Researcher: The target is an RNase H type-1 domain-containing protein from Falseniella ignava: MIQIYTDAAYHPVQKTAGIGIVIDGAQRYQYQYYLTDVDDNHQTEFAAAIIAMHHLKGIASPIELIQYQSDSQIVIDSIHKRYAKKERYERLLENLLRYIDAYSLFFAKWVSERDNRYADQLARQALHQAKEAIPIDQLCLRFDCDQN

The starting binder is an antibody Fv, numbered sequentially along each chain: VH: QVQLLESGGKLVKPGGSLRLSCAASGFKFRFFGMIWIRQAPGKGLEWISYISLFGGKIIYADSLMGRFTISRDNAKNSLYLQMNSLRTEDTAVYYCARRNNVFIEYPDEPHLDMHWGQGTLVTVSS VL: DIVMTQSPLSLPVTPGEPASISCRSSQSLVPSAGFILLEWYLQKPGQSPQLLIYLLSNRASGVPDRFSGSGSGTDFTLKISRVEAEDAGVYYCMQALAFPYTFGGGTKVEIK

A model of the two together, with the target as the first chain:
């Protein structure tokens, strides 16, 4: 079983976000990213999930049991319902589901902010460090999230 | 309401070809992987093929020996099965189905959903 | 391919009595760590199959609590605590561990 935790730390005035990712299986991986030109917090939570799934492709086989955890209600609900009302979220969901569908067993679980503290810490550190900015409209260019 | 409707099943001679269609409605078709399952007369169920949301992952049962091709058209909400070099043992009812690969551990939501079409009969006989 | 073997092939049952169906897999259905990837389906006469049980013991939406699944990594059981007339049909186990997913040969439950 591979466990994934994601979180985003959104700065509403600067329109930036730090991204924290933990992938924990046979080995433990962690990632941090800094996003710019973001519109809202929900967008950043979807972006964190997409980036995590990008890295998972190089770590897990399709038959591995994957447990994804987030404190973002909208990301968990959107994965479950396969639906998003707003177009920008629908596009992000489409890109996210493209990765998820490769796995035979994928579990999506909501967790409290307390149970997501390490991913939150990584996200806050990334926001503070503000290194190697990725504009949100280049997300799929950098992470290939619209590839088959 | 989720609906899956297969069509194109008919009588075909051995060595012939046939294309099955599955029309989907009541859900966002492009967000779901799709499968074909068949059932020979008086026999059990056989999973035969899978296609991911945009065709990036395609899997076949080894028993097909490269004779069948699964495809989809998300603009038309349609799933297809191209069957070539048909044999008498391919005689079956063919079902399209939608099976979620995602289990949700969210307190008040369902876990796994499975939806089947009505099936379409393919008969391979000389 | 993972072979799924069901017994019995036919199971006549008096209404109101319990029923038990066995399924065995040729290899363990437990991945490296976690859940048992075993599903049960019912095909009623003249209908498409429907999901009853997934992950060994979880009932699908709308499935009555008289249905229960149990087992180990290779030996599985579907129980109906009190059979009703609407339970007639063919029951299939299926493994969801590895492609191709494979079904058992089926168990025909008949109401006497």
């Amino acid at each position: 079983m591979i466990q994934i935790y994601t979180d985003a730390a959104y700065h509403p005035v600067q329109k930036t976000a730090g991204i924290g990712i933990v992938i924990d299986g046979a080995q433990r991986y962690q990632y941090q990213y800094y996003l710019t030109d973001v519109d809202d917090n929900h967008q950043t939570e979807f972006a964190a999930a997409i980036i995590a799934m990008h890295h998972l492709k190089g770590i897990a086989s399709p038959i591995e049991l994957i447990q994804y955890q987030s404190d973002s209600q909208i990301v968990i609900d959107s994965i479950h319902k396969r639906y998003a009302k707003k177009e920008r979220y629908e596009r992000l969901l489409e890109n996210l589901l493209r990765y998820i569908d490769a796995y035979s067993l994928f579990f999506a679980k909501w967790v409290s902010e307390r149970d997501n503290r390490y991913a939150d810490q990584l996200a806050r550190q990334a926001l503070h460090q503000a290194k190697e900015a990725i504009p949100i409209d280049q997300l799929c260019l950098r992470f290939d999230c619209d590839q088959n | 309401q989720v609906q899956l409707l297969e069509s194109g099943g008919k009588l075909v001679k051995p060595g012939g070809s046939l294309r099955l269609s599955c029309a989907a409605s009541g859900f966002k078709f492009r967000f779901f992987g799709m499968i074909w399952i068949r059932q020979a007369p008086g026999k059990g169920l056989e999973w035969i093929s899978y296609i991911s949301l945009f065709g990036g992952k395609i899997i076949y049962a080894d028993s097909l020996m490269g004779r069948f091709t699964i495809s989809r058209d998300n603009a038309k909400n349609s799933l297809y099965l191209q069957m070539n070099s048909l044999r008498t043992e391919d005689t079956a009812v063919y079902y399209c189905a939608r099976r979620n690969n995602v289990f949700i551990e969210y307190p008040d939501e369902p876990h796994l959903d499975m939806h089947w079409g009505q099936g379409t009969l393919v008969t391979v006989s000389s | 391919d993972i072979v799924m073997t069901q017994s019995p092939l036919s199971l006549p049952v008096t209404p109101g009595e319990p029923a038990s169906i066995s399924c065995r897999s040729s290899q363990s259905l437990v991945p490296s760590a976690g859940f048992i990837l075993l599903e049960w389906y019912l095909q009623k006469p003249g209908q498409s199959p429907q999901l009853l049980i997934y992950l060994l013991s979880n009932r699908a939406s709308g499935v009555p609590d008289r249905f229960s699944g149990s087992g180990s990594g290779t030996d599985f059981t579907l129980k109906i605590s009190r059979v009703e007339a609407e339970d007639a049909g063919v029951y299939y186990c299926m493994q969801a561990l590895a492609f191709p997913y494979t079904f058992g040969g089926g168990t025909k439950v008949e109401i006497k």

Where does it sit?

Modeller: The structures and binding effects here are a model's predictions, not measurements. CDR-H3 pairs with the backbone of the target strand around F106 and A108, while light-chain loops cover target L65, L105 and F107. CDR-H1 and CDR-H2 meet a helix bearing E90, E94, L97 and D101.

Researcher: If the binder carried light-chain F35I, would binding get stronger?

Modeller: Yes, it is predicted to strengthen. In CDR-L1, phenylalanine touches target L65 and F107. Isoleucine keeps F107, while light-chain P31 takes up L65, so the smaller side chain may let the loop settle. Heavy-chain S52 gains a hydrogen bond to target D101, though heavy-chain F103 leaves target L105. This becomes the incumbent.

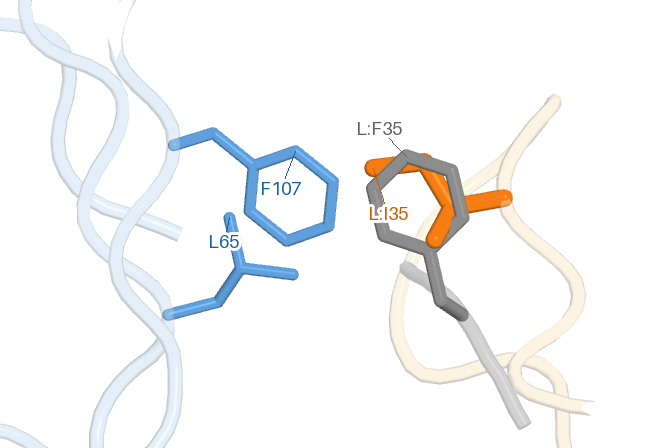
Light-chain F35I beside target L65 and F107, with the old side chain gray, the new orange and target residues blue. These views use one predicted model apiece and draw its polar contacts as dashes; the discussion ignores those that don't recur across predictions.

Researcher: Summarise the consequence of heavy-chain F32R, L53R and F103S.

Modeller: Greatly reduced predicted binding. In the incumbent, these residues rest against target R82, L97 and F107 respectively; the variant has no reliable placement. Losing hydrophobic cover and putting arginine beside target R82 could both hurt, but their effects are inseparable.

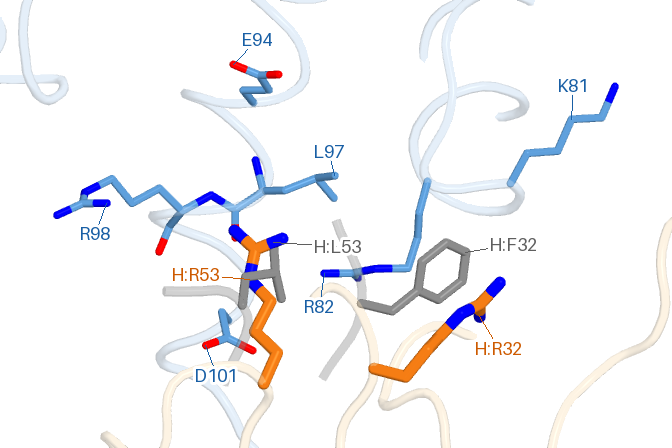
Heavy-chain L53R and F32R near target R82, L97 and D101.

Researcher: What is the net effect of heavy-chain R30Y, V102M and I104N?

Modeller: A large predicted loss. Heavy-chain R30 ordinarily forms salt bridges with target E90 and E94, while V102 and I104 in CDR-H3 cover target I79, H80 and F106. Charge pairing and packing may both suffer, but the new arrangement is too uncertain to tell.

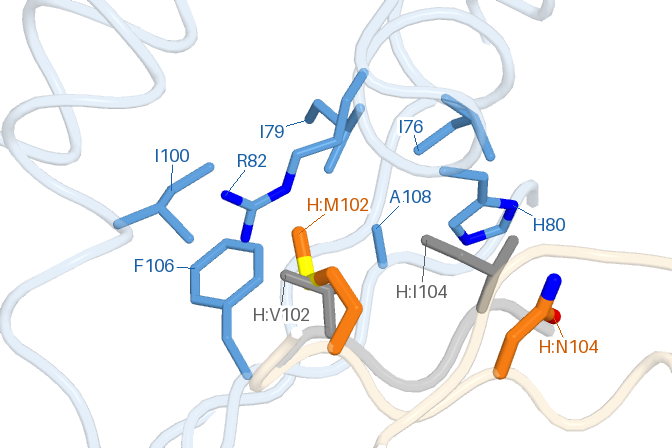
Heavy-chain V102M and I104N near target I79, H80 and F106.

Researcher: Does heavy-chain F31S and K57D with light-chain L37N outperform the incumbent?

Modeller: No, predicted performance is on par, so the incumbent stays. Serine keeps the backbone hydrogen bond to target R82 but surrenders phenylalanine's packing against the helix. Aspartate trades a hydrogen bond to target A102 for a salt bridge with R98, and asparagine adds a bond to target S104's backbone. These gains may offset the losses, which include heavy-chain R30's bridge to target E90.

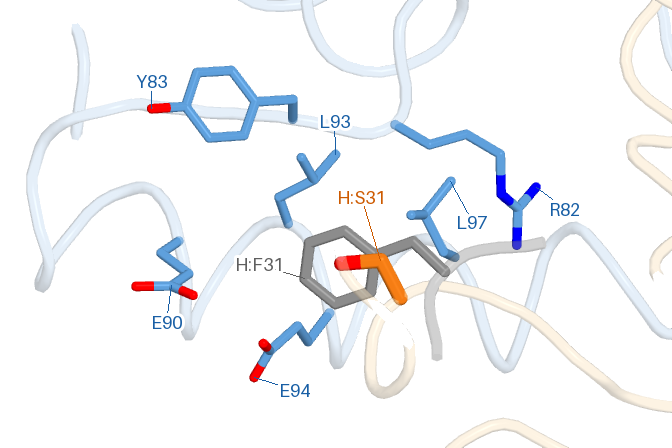
Heavy-chain F31S near target R82, L93 and L97.

Researcher: Do heavy-chain R30H and V102L make the binder less effective?

Modeller: Yes, less effective as modelled. Histidine touches target E94 without arginine's salt bridges. Leucine only grazes the surface, whereas valine nestles against target I79 and F106. Either change could be responsible.

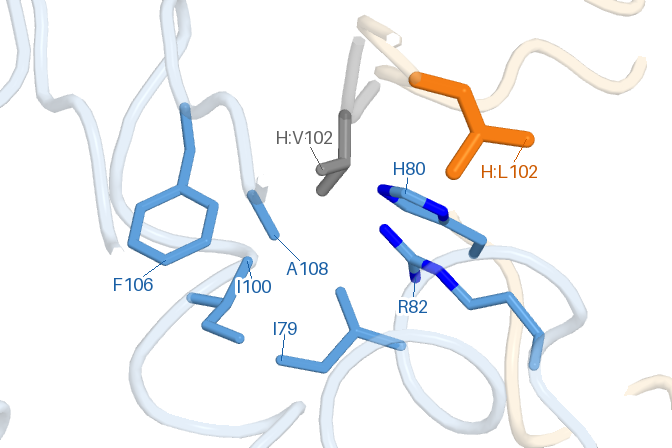
Heavy-chain V102L near target I79, H80 and F106.

Researcher: Would heavy-chain Y106R strengthen binding?

Modeller: No, expected binding stays about the same. This CDR-H3 tyrosine lies against target I76 and hydrogen-bonds to D77, while arginine finds no lasting partner. Those contacts seem dispensable, or a new bond from heavy-chain N101 to target R82 compensates. The tyrosine stays.

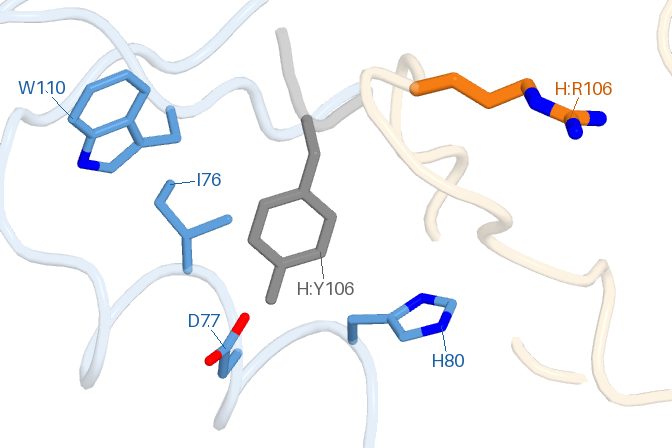
Heavy-chain Y106R near target I76, D77 and W110.

Researcher: What is the binding consequence of light-chain L97V?

Modeller: Sharply reduced binding is predicted. The CDR-L3 leucine merely brushes target L105, and valine brushes target I63, which hardly explains the drop. Contacts with target D101, H80 and L65 disappear elsewhere, possibly reflecting a shift of the whole binder.

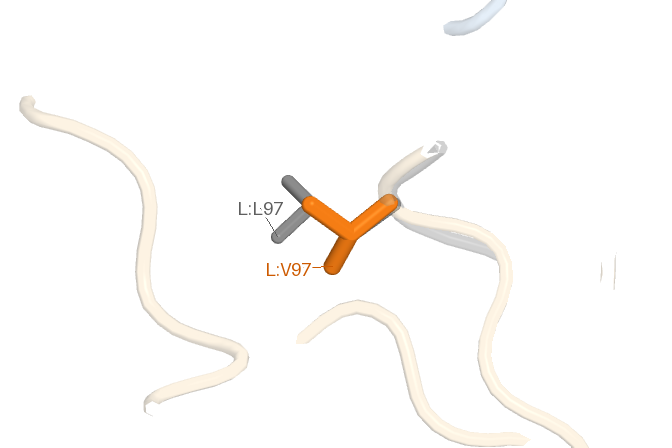
Light-chain L97V, with the old binder laid onto the new pose and no target residue close enough to draw.

Researcher: What is the net effect of heavy-chain F31E?

Modeller: A large computed loss, leaving no dependable pose. The CDR-H1 phenylalanine lies against target L93 and L97, flanked by E90 and E94. Glutamate would plausibly suit neither the hydrophobic floor nor its acidic rim.

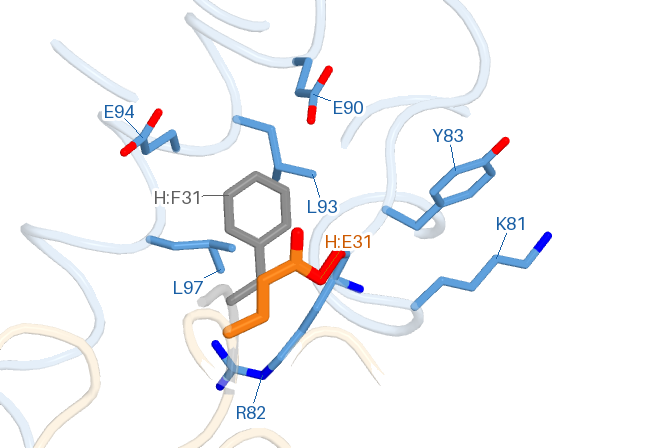
Heavy-chain F31E among target E90, L93, E94 and L97.

Researcher: Does heavy-chain R30Y alone outperform the incumbent?

Modeller: No, it is predicted to underperform badly, and its placement is uncertain. Tyrosine cannot replace arginine's salt bridges to target E90 and E94, a likely cause. This mutation could suffice to explain the earlier triple containing it, though that doesn't clear its companions.

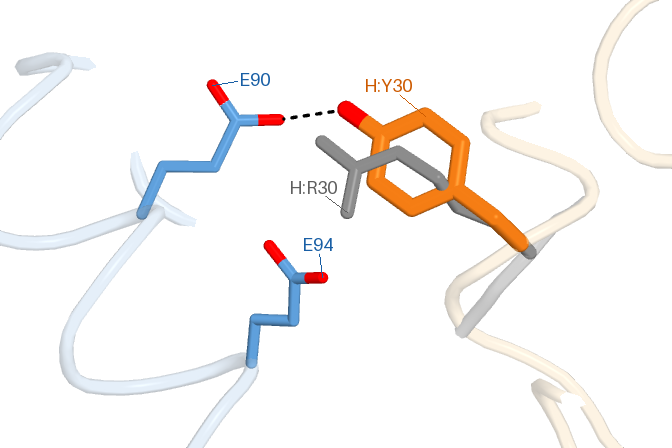
Heavy-chain R30Y beside target E90 and E94.

Researcher: Do heavy-chain L53W and V102F with light-chain L97Y make it less effective?

Modeller: Yes, far less effective in the prediction, with no trustworthy complex. Heavy-chain L53 fits against target L97 and D101, and heavy-chain V102 against target I79 and F106. Large rings may crowd those places, but no single mutation can be blamed.

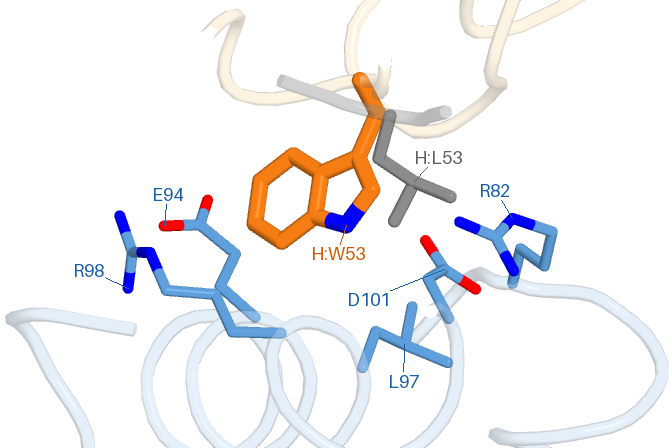
Heavy-chain L53W near target L97, R98 and D101.

Researcher: If it carried heavy-chain F31Q, would binding get stronger?

Modeller: No, it is expected to weaken greatly. No convincing pose replaces the ring's fit against target L93 and L97. Glutamine is neutral, so repulsion alone seems insufficient to explain this position. Serine is tolerated in combination; perhaps longer polar groups fit poorly, or serine's companion mutations compensate.

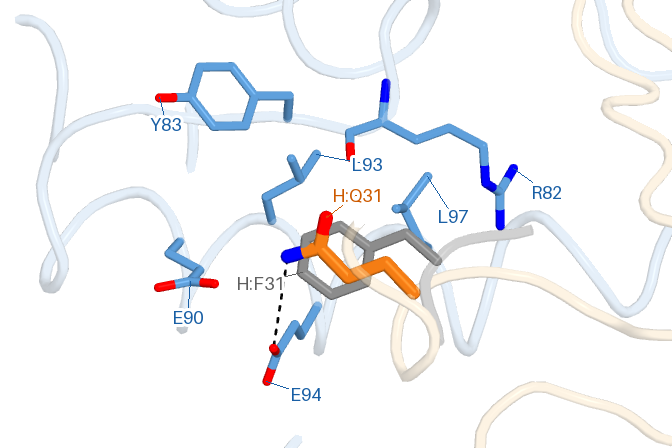
Heavy-chain F31Q near target R82, L93 and L97.

Researcher: Summarise the consequence of heavy-chain F103Y and I104V.

Modeller: Enhanced predicted binding, making this the incumbent. Tyrosine preserves the backbone pairing with target F106 and A108 and the contact with F107. Valine keeps target H80 but releases I79, and heavy-chain R30 loses its bridge to target E94. These contacts don't explain the gain, and neither mutation is isolated.

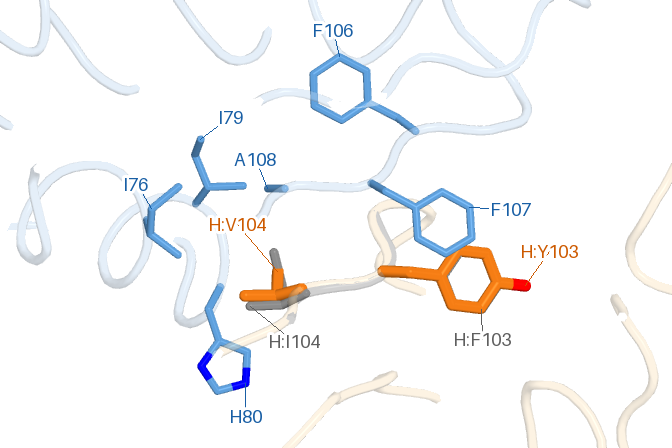
Heavy-chain I104V and F103Y near target I79, H80 and F107.

Researcher: What is the net effect of heavy-chain F32M, Y50F and F54W?

Modeller: Essentially none is predicted, so the incumbent holds. Methionine takes over the contact with target R82. Removing the hydroxyl at heavy-chain position 50 costs a hydrogen bond to target D101, while tryptophan keeps target R98 and exchanges E94 for D101. The changes may be mild or may cancel.

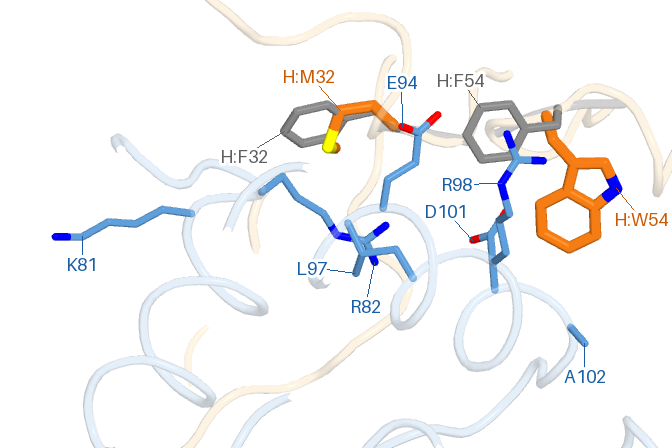
Heavy-chain F54W and F32M near target R82, R98 and D101.

Researcher: Does heavy-chain V102L with light-chain Y101F outperform the incumbent?

Modeller: No, it underperforms as modelled. Leucine retains target I79 but loses F106, and the light-chain ring loses its faint touch on target S104. Heavy-chain E105 gains a salt bridge to target K109 but drops its backbone bond to W110. Leucine may disturb the strand pairing, although it never appears alone.

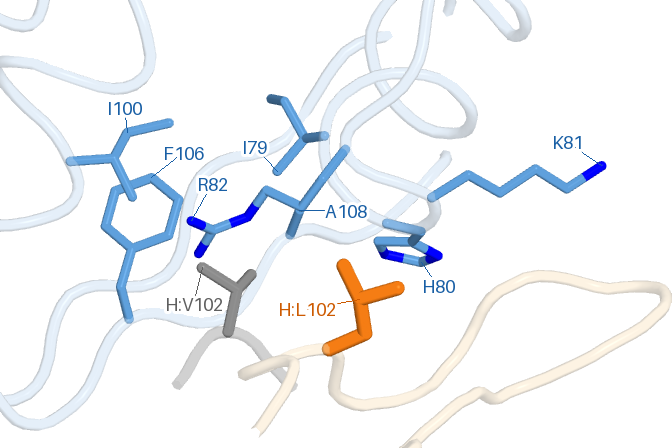
Heavy-chain V102L near target I79, F106 and A108.

Researcher: Do heavy-chain F54Y, K57R and P110F make the binder less effective?

Modeller: No, it is predicted to be more effective, and all three are kept. Tyrosine still lies against target E94 and R98, and adds a hydrogen bond to E94. Arginine swaps lysine's bond to target A102 for packing there and a bond to S104. In CDR-H3, phenylalanine reaches target F107, where proline has no stable contact. These additions presumably outweigh hydrogen bonds lost elsewhere to target D101 and R82, though their shares are unknown.

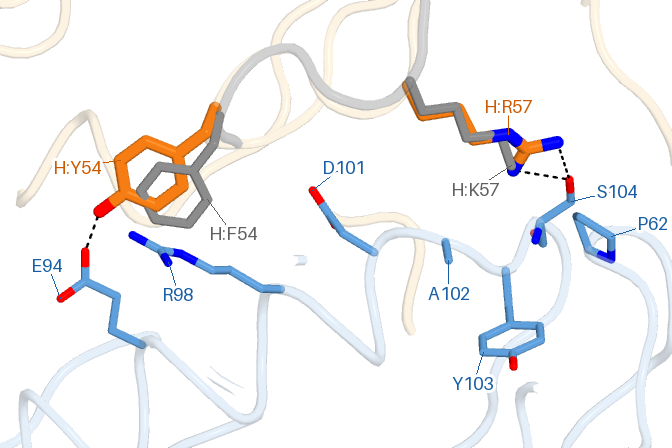
Heavy-chain K57R and F54Y near target E94, R98, A102 and S104.

Researcher: Which design is best overall?

Modeller: That one, predicted to bind far better than the start, with a confidently modelled interface. It carries light-chain F35I and heavy-chain F54Y, K57R, F103Y, I104V and P110F: VH: QVQLLESGGKLVKPGGSLRLSCAASGFKFRFFGMIWIRQAPGKGLEWISYISLYGGRIIYADSLMGRFTISRDNAKNSLYLQMNSLRTEDTAVYYCARRNNVYVEYPDEFHLDMHWGQGTLVTVSS VL: DIVMTQSPLSLPVTPGEPASISCRSSQSLVPSAGIILLEWYLQKPGQSPQLLIYLLSNRASGVPDRFSGSGSGTDFTLKISRVEAEDAGVYYCMQALAFPYTFGGGTKVEIK

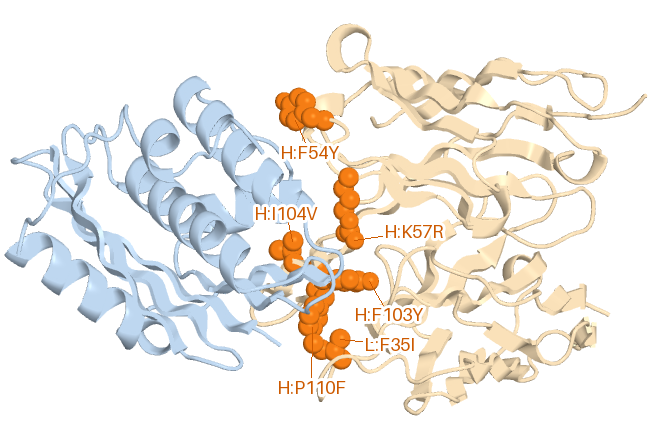
The final complex, with the target pale blue, the binder pale orange and side chains that differ from the start as orange spheres.

Researcher: What does this target want from a binder?

Modeller: Along the target's helix, the predictions favor arginine at heavy-chain 30 facing the glutamates, and phenylalanine at heavy-chain 31 against target L93 and L97. The best design adds leucine at heavy-chain 53, with hydrogen-bonding tyrosine and arginine at 54 and 57.

Along the strand, they favor backbone pairing through heavy-chain 103 and 105, compact valines at 102 and 104, and hydrophobic cover of target F107 by heavy-chain Y103 and F110 and light-chain I35. Several of these preferences rest on combined mutations.

They argue against tyrosine at heavy-chain 30, glutamate or glutamine at 31 and, less certainly, anything larger than valine at 102. They also favor keeping leucine over valine at light-chain 97, however little it appears to touch the target.